# Reading an antibody interface with a DUF2187 protein

The starting design is an antibody Fv that sits against the strands and neighbouring loops of a DUF2187 domain-containing protein from Lactobacillaceae.

Target: MAVELKIGDYVAGKKFASLEHDFKGEIEKVYENSVLILIKEFQKADEPIVNEYNHRAVVRKDDAKLIKAAPKPKVVPEKED

Starting design: VH: QVQLVQSGAEVKKPGSSVKVSCKASGGSVDEGIISWVRQAPGQGLEWMGWIFPAVGKTNYAQKFQGRVIITADESSNTAYMELNSLKSEDTAVYYCAKPANPPFSSSDDDNGGAFEIWGQGTMVTVSS VL: DIVLTQTPLSLPVSLGDQASISCRSSQSLLDSNGNNYLHWYLQKPGQSPKLLIYKASNRASGVPDRFSGSGSGTDFTLKISRVEAEDLGVYFCSQGTGLGKTTFGAGTKLELK

A model of the two together, with the target as the first chain:
Amino acid sequence: MAVELKIGDYVAGKKFASLEHDFKGEIEKVYENSVLILIKEFQKADEPIVNEYNHRAVVRKDDAKLIKAAPKPKVVPEKED
Amino acid sequence: QVQLVQSGAEVKKPGSSVKVSCKASGGSVDEGIISWVRQAPGQGLEWMGWIFPAVGKTNYAQKFQGRVIITADESSNTAYMELNSLKSEDTAVYYCAKPANPPFSSSDDDNGGAFEIWGQGTMVTVSS
Amino acid sequence: DIVLTQTPLSLPVSLGDQASISCRSSQSLLDSNGNNYLHWYLQKPGQSPKLLIYKASNRASGVPDRFSGSGSGTDFTLKISRVEAEDLGVYFCSQGTGLGKTTFGAGTKLELK
Repeated sequence: MAVELKIGDYVAGKKFASLEHDFKGEIEKVYENSVLILIKEFQKADEPIVNEYNHRAVVRKDDAKLIKAAPKPKVVPEKED
Repeated sequence: QVQLVQSGAEVKKPGSSVKVSCKASGGSVDEGIISWVRQAPGQGLEWMGWIFPAVGKTNYAQKFQGRVIITADESSNTAYMELNSLKSEDTAVYYCAKPANPPFSSSDDDNGGAFEIWGQGTMVTVSS
Repeated sequence: DIVLTQTPLSLPVSLGDQASISCRSSQSLLDSNGNNYLHWYLQKPGQSPKLLIYKASNRASGVPDRFSGSGSGTDFTLKISRVEAEDLGVYFCSQGTGLGKTTFGAGTKLELK
């Protein structure tokens, strides 16, 4: 079962089109098959493209790998006290 | 499986404006690029511009710069193309079109931004 | 702006003929990864355009294998090995990555003799 990505998750995004390197950032929106990432970490060579698209990228969910889950508002009992 | 459904035909006078809508279903208007392409009767296809709502960017063909405004409304899942100062030469069928994948796809099935999904077209007639 | 020049503009054929359509670009469409951002569409009368070939040589879903695309850089060709009645219409080449500007060729009308 694939991990369900959510707003606030910190993810690694695969490079695309004009970018030379993968990037990292925080999910701002979740669509049915893709996510909007606010790019936080990127290689310096990619900065012009990152700036052109307002530090944002829309990637398919398969192209985003979870690094750190968002702080949880839900209270699923994890037996963590 | 995204579909694009456009507003109905319009008859306009020279000097007026038209606003054509393009409602998306099966996907968000926000997540990708929607392009507008027109075709005058008996003529070829002419790209007018695109909007990428999620990143807040538009891109217009130079010919239409200053006359075209492309917008999107996430709540109605609809893109719009407004063409101002209409002339008889603007009589055409107006299409919205989009790639199947997000424009930032890295997968092997990336179609390179080709327009796989087209609306049905909207005839705009400009006559005095 | 990138200009695409299609030849011929009109291509009369008999059913079963081979057809060949050329598209020449004013600039190279080849990127550093080896992709050519040249696409082909067919438009039948009264219909929206339909994608046939993307990135020079890849057939879109549901497109018969009698359609093939080839070429690189500035010179591209669409071939139809055996023309059928449903292949009649206007063929457009197009260039674009989806992120920049897009342009179209003037079109080639494939029609019966």

Residues are numbered sequentially along each chain, not by an antibody scheme. All structures and changes in binding here come from a computer model's assessment of predicted interfaces, not from measurement.

The heavy chain makes most of the contact. Its CDR-H1 meets target Lys29, Tyr31 and Ser34, while CDR-H2 lies against target Leu36, Tyr53 and Val58. CDR-H3 reaches target Phe16, Arg60 and Asp63, and the light chain's CDR-L3 touches target Tyr53. This design is the current lead until another outranks it.

## Step 1

Light-chain Leu99, in CDR-L3, packs against target Tyr53. What follows from changing Leu99 to Ile?

Prediction: The design ranks about level, so the lead stays. Ile99 hydrogen-bonds to target Tyr53 through its backbone, and the two similar hydrophobic side chains seem interchangeable here.

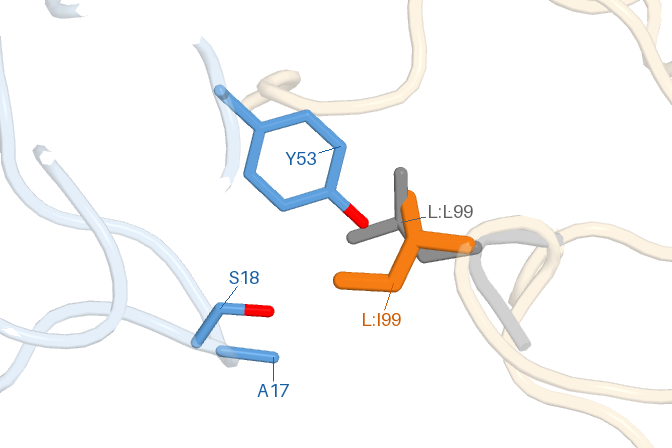
Light-chain Leu99 to Ile near target Ser18 and Tyr53, with the old side chain gray, the new one orange and target residues blue. Here and below, any dashes link polar atoms that lie close in one sampled model; the description keeps to bonds found in a majority of the models.

## Step 2

Heavy-chain Ser28 touches target Tyr31. In CDR-H3, Pro102 rests on target Val58 and Arg60, Phe104 on Phe16, Tyr53, Ala57 and Val58, and Ser106 hydrogen-bonds to Asp63. How do Ser28 to Trp, Pro102 to Trp, Phe104 to Ile and Ser106 to His fare together?

Prediction: The ranking hardly moves, and none is kept. Trp28 still touches target Tyr31, but the three new CDR-H3 residues make little contact. Heavy-chain Pro103 settles onto target Ser34, Val58 and Val59, perhaps compensating.

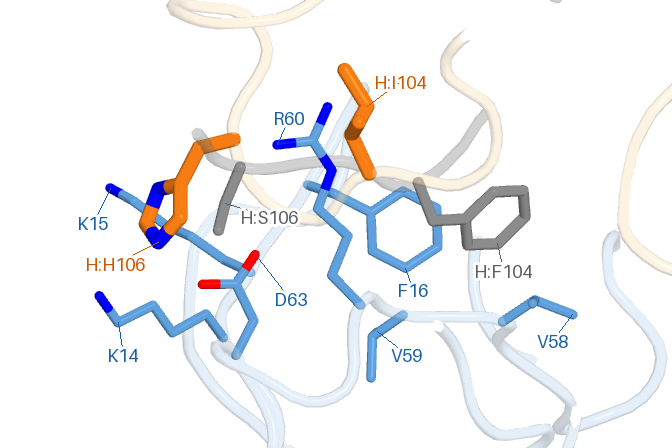
Heavy-chain Phe104 to Ile and Ser106 to His, with target Lys15, Phe16, Val58 and Asp63.

## Step 3

Heavy-chain Glu31, in CDR-H1, lies against target Tyr31 and hydrogen-bonds to Ser34. What does Glu31 to Met do?

Prediction: It ranks lower and is dropped. Met keeps the packing but loses the hydrogen bond, suggesting that Glu's acidic tip matters.

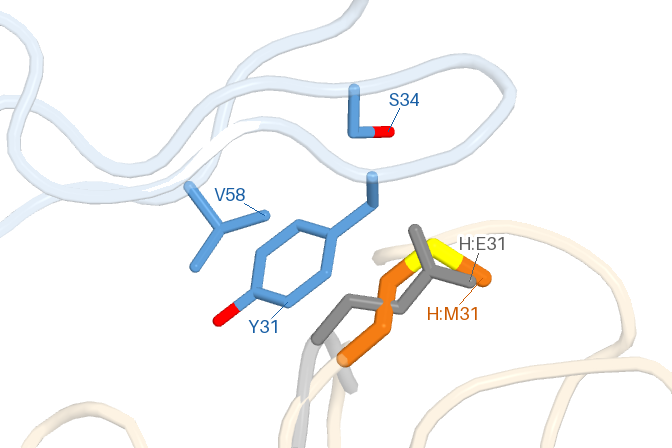
Heavy-chain Glu31 to Met beside target Tyr31 and Ser34.

## Step 4

Heavy-chain Glu31 and Ser106 hydrogen-bond to target Ser34 and Asp63 respectively, and light-chain Leu99 touches target Tyr53. What about Glu31 to Phe, Ser106 to Glu and Leu99 to Met?

Prediction: The set comes out far behind and is discarded. The model cannot place this antibody reliably, so no contacts explain the result. Phe lacks a polar tip and Glu106 might repel target Asp63, but neither effect is isolated.

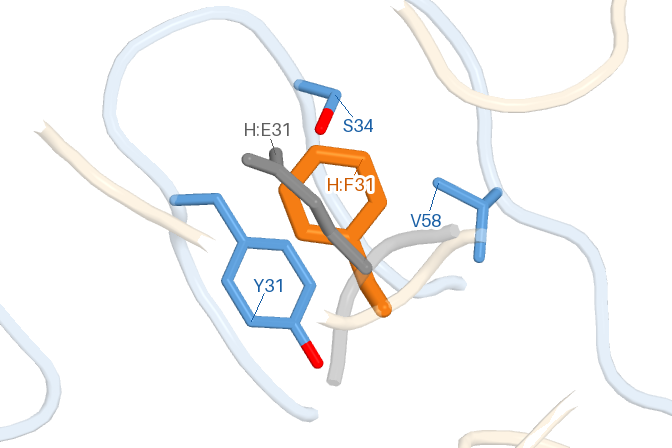
Heavy-chain Glu31 to Phe, with target Tyr31, Ser34 and Val58.

## Step 5

Heavy-chain Ser105, in CDR-H3, only brushes target Phe16, Arg60 and Asp63. How does Ser105 to Gly compare?

Prediction: It ranks higher and becomes the current lead. Gly105 also makes only glancing contact, with target Lys15, Phe16, Val58 and Asp63. Its backbone freedom may help the loop settle, though the contacts do not show this.

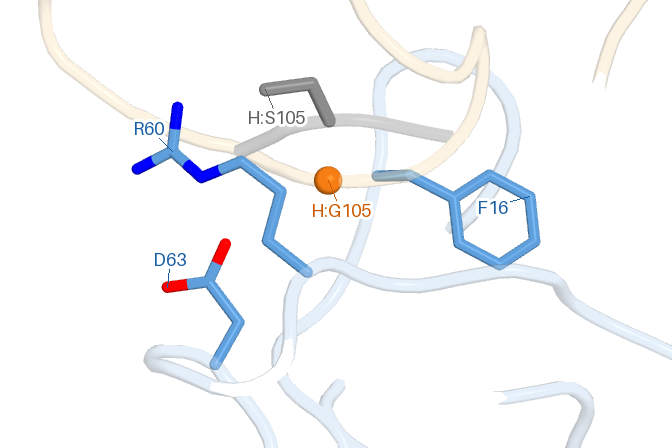
Heavy-chain Ser105 to Gly near target Phe16, Arg60 and Asp63.

## Step 6

Heavy-chain Glu31 bonds to target Ser34, and heavy-chain Asp109 forms a salt bridge with target Arg60. Light-chain Tyr37 grazes target Ala17, and light-chain Leu99 has a backbone hydrogen bond to target Tyr53. What comes of Glu31 to Met, Asp109 to Glu, Tyr37 to Ile and Leu99 to Ser?

Prediction: The design ranks worse, leaving the lead in place. The pose shifts, and both hydrogen bonds and the salt bridge disappear. Met31 is already unfavorable alone, so the others' share is unclear.

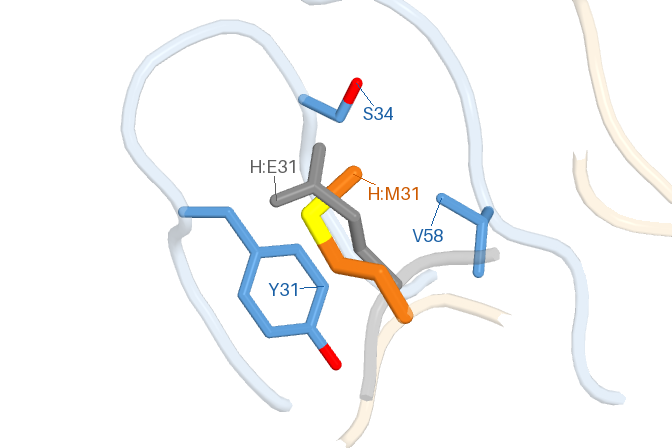
Heavy-chain Glu31 to Met, with target Tyr31, Ser34 and Val58.

## Step 7

Heavy-chain Asp30, in CDR-H1, forms a salt bridge with target Lys29 and both touches and hydrogen-bonds to target Tyr31. Where does Asp30 to Gln rank?

Prediction: Lower, so Asp stays. Gln retains only the packing. Being neutral and longer, it probably cannot match Asp's pairing with both partners.

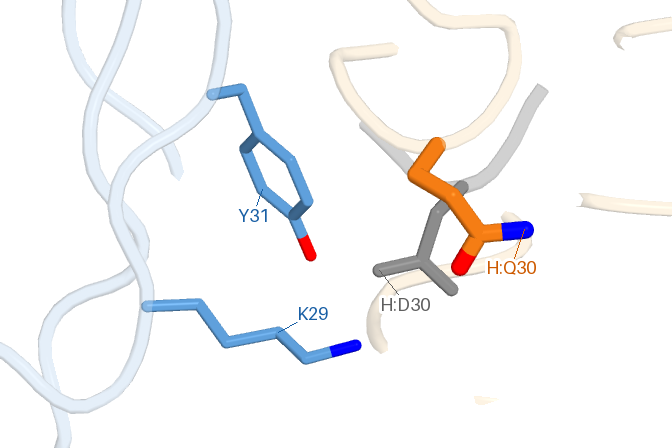
Heavy-chain Asp30 to Gln beside target Lys29 and Tyr31.

## Step 8

Heavy-chain Ala54, in CDR-H2, rests on target Leu36, and heavy-chain Ser107 hydrogen-bonds to target Arg60. Light-chain Leu99 bonds through its backbone to target Tyr53. What happens with Ala54 to Asp, Ser107 to Gln and Leu99 to Gln?

Prediction: The trio ranks far worse and is set aside. In a shifted pose, Asp54 bonds to target Lys29 and Tyr31, while heavy-chain Asp30 loses Tyr31. Both glutamines pack without the earlier hydrogen bonds. The new acid may compete with Asp30 for its partners.

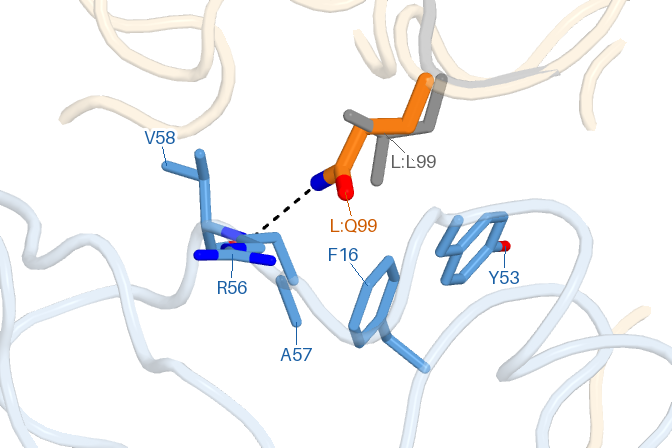
Light-chain Leu99 to Gln near target Phe16 and Tyr53, with the old binder laid onto the new pose.

## Step 9

Heavy-chain Glu31 contacts target Tyr31 and Ser34. What is the effect of reversing its charge, Glu31 to Arg?

Prediction: Arg comes out behind, and Glu remains. The packing and hydrogen bond both survive, but the pose shifts. A bond to target Ser34 is apparently not enough, and Glu's charge or size may count too.

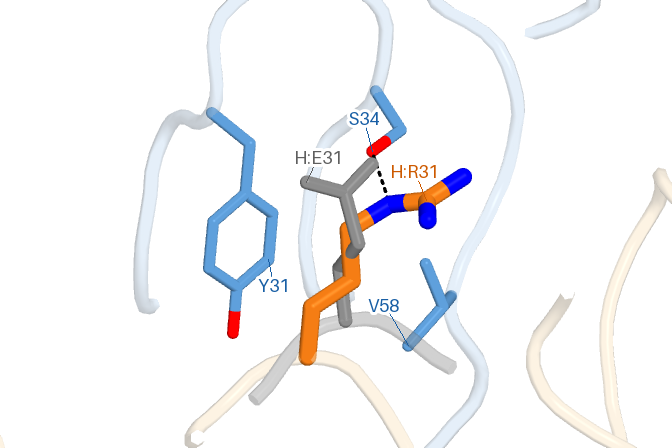
Heavy-chain Glu31 to Arg beside target Tyr31 and Ser34.

## Step 10

Heavy-chain Ala54 touches target Leu36, Ser106 skims target Lys14, Lys15, Phe16 and Asp63, and Ser107 bonds to target Arg60. How do Ala54 to Glu, Ser106 to Leu and Ser107 to Lys do?

Prediction: They rank far lower and are not kept. No dependable pose emerges. Plausibly, Glu suits hydrophobic target Leu36 poorly, or Lys is repelled by the nearby basic residues.

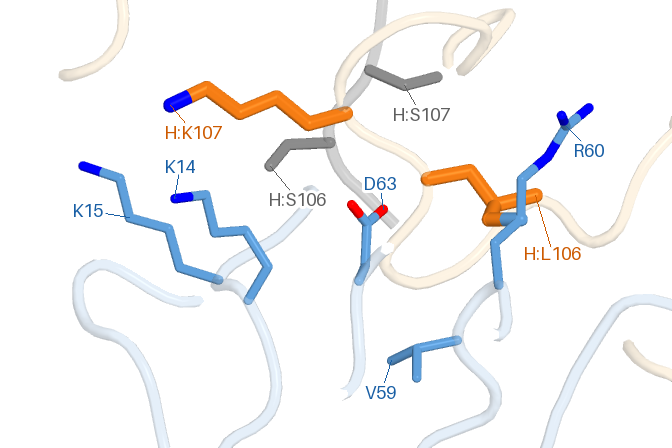
Heavy-chain Ser106 to Leu and Ser107 to Lys, with target Lys14, Lys15 and Arg60.

## Step 11

Heavy-chain Ser28 touches target Tyr31, Pro102 sits on target Val58, and Gly105 lightly meets the area around target Phe16. Light-chain Leu99 bonds to target Tyr53. What results from Ser28 to Gly, Pro102 to Glu, Gly105 to Glu and Leu99 to Phe?

Prediction: This design falls far behind the lead, which stands. Phe99 packs against target Tyr53, but Gly28 loses contact and the glutamates barely reach the target. Lost packing and added charge beside a hydrophobic patch may both contribute.

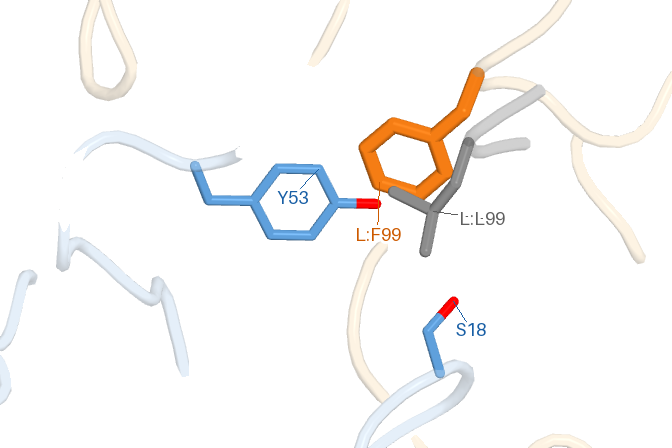
Light-chain Leu99 to Phe near target Ser18 and Tyr53.

## Step 12

Heavy-chain Val55, in CDR-H2, touches target Arg56 and bonds through its backbone to Asn54. Light-chain Leu99 bonds to target Tyr53, while heavy-chain Gly112 and light-chain Thr97 have no lasting contact. What about Val55 to Ile, Gly112 to Pro, Thr97 to Ser and Leu99 to Ile?

Prediction: The design ranks better, and all four changes enter the current lead. Ile55 keeps Val's contacts and also packs on target Tyr53, as does Ile99, which reaches Glu52 too. Pro112 and Ser97 stay clear of the target, while heavy-chain Asp110 gains a salt bridge with target Arg60. Fuller packing may help, although Ile99 alone made no difference earlier.

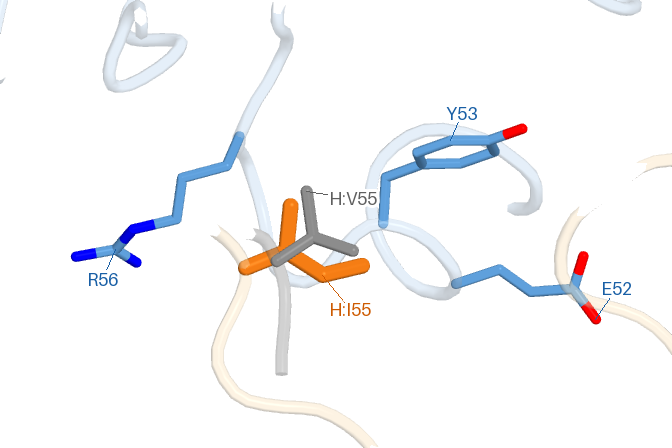
Heavy-chain Val55 to Ile, with target Glu52, Tyr53 and Arg56.

## Step 13

Heavy-chain Lys57 hydrogen-bonds to the backbone of target Glu52, and heavy-chain Pro103 has no stable contact. Light-chain Ser32 hydrogen-bonds to target Glu20. How do Lys57 to Leu, Pro103 to Ser and Ser32 to Asn compare?

Prediction: They rank lower, so the lead holds. Leu57 packs against target Tyr53 and Asn54, and Ser103 against Val58 and Val59, but both original hydrogen bonds go. The new packing, even with new backbone bonds elsewhere, seemingly fails to repay that loss.

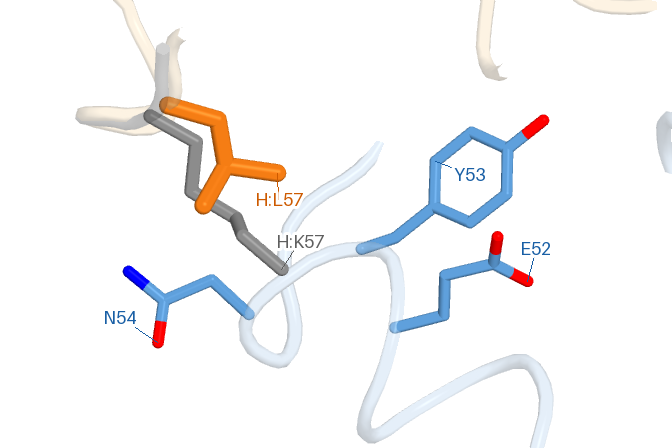
Heavy-chain Lys57 to Leu beside target Glu52, Tyr53 and Asn54.

## Step 14

Heavy-chain Phe52 lies on target Val58, Ala54 lies on target Leu36, and Gly105 skims the surface near target Phe16. What follows from Phe52 to Gly, Ala54 to Thr and Gly105 to Pro?

Prediction: The result is a far worse rank, and none carries forward. Thr54 still meets target Leu36, but Gly52 and Pro105 lose contact. Removing the ring probably leaves a gap, and Pro may constrain CDR-H3.

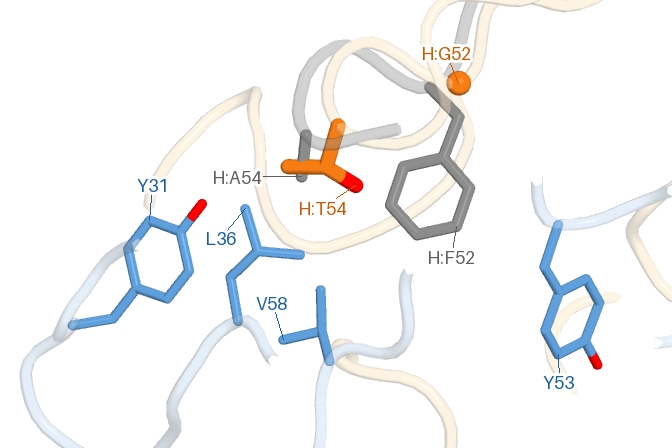
Heavy-chain Ala54 to Thr and Phe52 to Gly, with target Leu36 and Val58.

## Step 15

Heavy-chain Ala54 and Pro102 touch target Leu36 and Val58 respectively. Heavy-chain Pro103 and light-chain Ser97 make no regular contact. What do Ala54 to Val, Pro102 to Ile, Pro103 to Asn and Ser97 to Thr bring?

Prediction: The set comes out behind and is dropped. Val54 additionally reaches target Arg56, but Ile102 loses contact and heavy-chain Asp30 loses its bonds to target Lys29 and Tyr31. Extra bulk at heavy-chain position 54 may displace CDR-H1, though it is not tested alone.

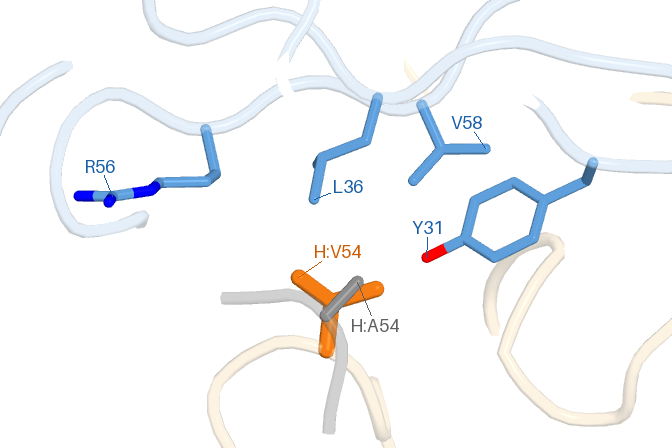
Heavy-chain Ala54 to Val near target Tyr31, Leu36 and Arg56.

## Step 16

In the current lead, heavy-chain Gly32, Pro99 and Ser107 have no persistent target contact. What happens with Gly32 to Ser, Pro99 to Asp and Ser107 to Asp?

Prediction: The design comes out ahead and becomes the current lead. Only Asp107 reaches the target, brushing Lys15. Meanwhile heavy-chain Pro103 packs on target Ser34, and heavy-chain Phe104 forms backbone-to-backbone hydrogen bonds with target Val58 and Arg60. The benefit may come from a reshaped CDR-H3 or from an acid near basic residues.

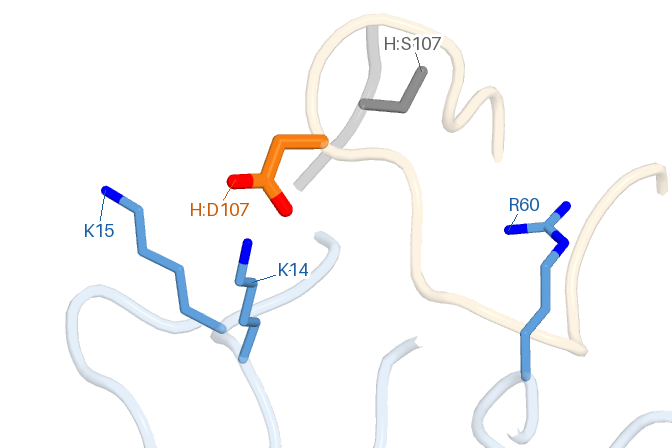
Heavy-chain Ser107 to Asp near target Lys14, Lys15 and Arg60.

## Step 17

Heavy-chain Glu31 still packs against target Tyr31 and bonds to Ser34. How does Glu31 to Pro fare?

Prediction: It ranks far lower, and Glu stays. Pro touches target Tyr31 and Val58 but loses the hydrogen bond. Heavy-chain Asp30 leaves target Lys29 and Tyr31 and ends up near the like-charged target Glu32, suggesting that Pro distorts the loop.

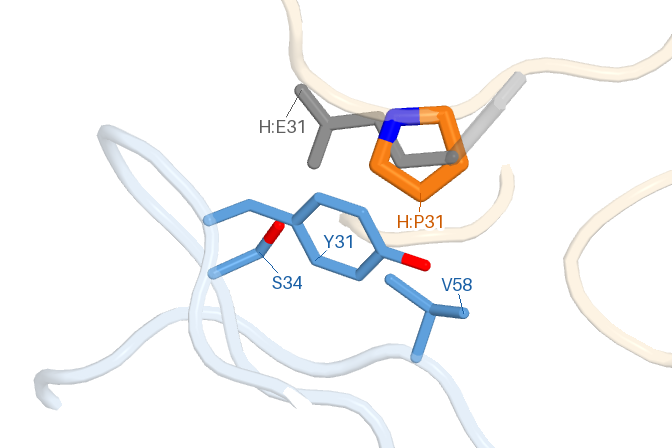
Heavy-chain Glu31 to Pro, with target Tyr31, Ser34 and Val58.

## The final design

The best design is the lead from step 16, which ranks far higher than the start and has a confidently predicted interface. It carries heavy-chain Ser32, Ile55, Asp99, Gly105, Asp107 and Pro112, plus light-chain Ser97 and Ile99.

Final design: VH: QVQLVQSGAEVKKPGSSVKVSCKASGGSVDESIISWVRQAPGQGLEWMGWIFPAIGKTNYAQKFQGRVIITADESSNTAYMELNSLKSEDTAVYYCAKDANPPFGSDDDDNPGAFEIWGQGTMVTVSS VL: DIVLTQTPLSLPVSLGDQASISCRSSQSLLDSNGNNYLHWYLQKPGQSPKLLIYKASNRASGVPDRFSGSGSGTDFTLKISRVEAEDLGVYFCSQGSGIGKTTFGAGTKLELK

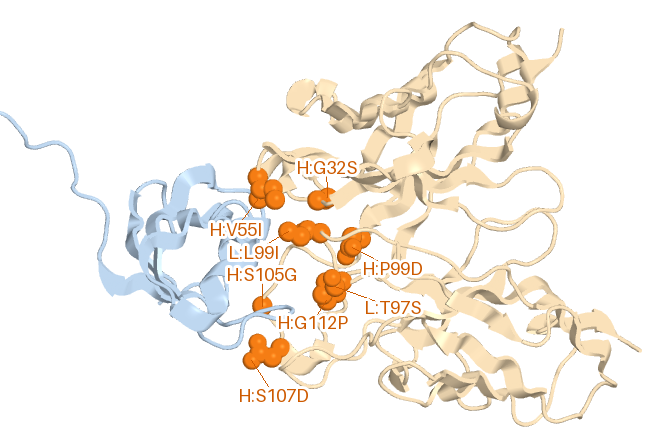
The final complex, with the target pale blue, the binder pale orange and side chains that differ from the start as orange spheres.

## What this target wants

The predictions favor acids at heavy-chain positions 30 and 31: Asp for target Lys29 and Tyr31, and Glu for Tyr31 and Ser34. Every replacement tried at either ranks worse.

They also favor hydrophobic cover over target Tyr53 and Val58, supplied by heavy-chain Phe52, Ile55, Pro102, Pro103 and Phe104 and light-chain Ile99, although step 2 shows some latitude in CDR-H3. Flexible Gly suits heavy-chain position 105. Around this core, heavy-chain Lys57 and light-chain Ser32 provide hydrogen bonds to target Glu52 and Glu20.

Larger or charged replacements for heavy-chain Ala54, beside target Leu36, look best avoided, as does trading hydrogen bonds for packing alone, though that evidence comes largely from combined changes. Above all, the predictions disfavor changes that pull heavy-chain Asp30 away from its partners.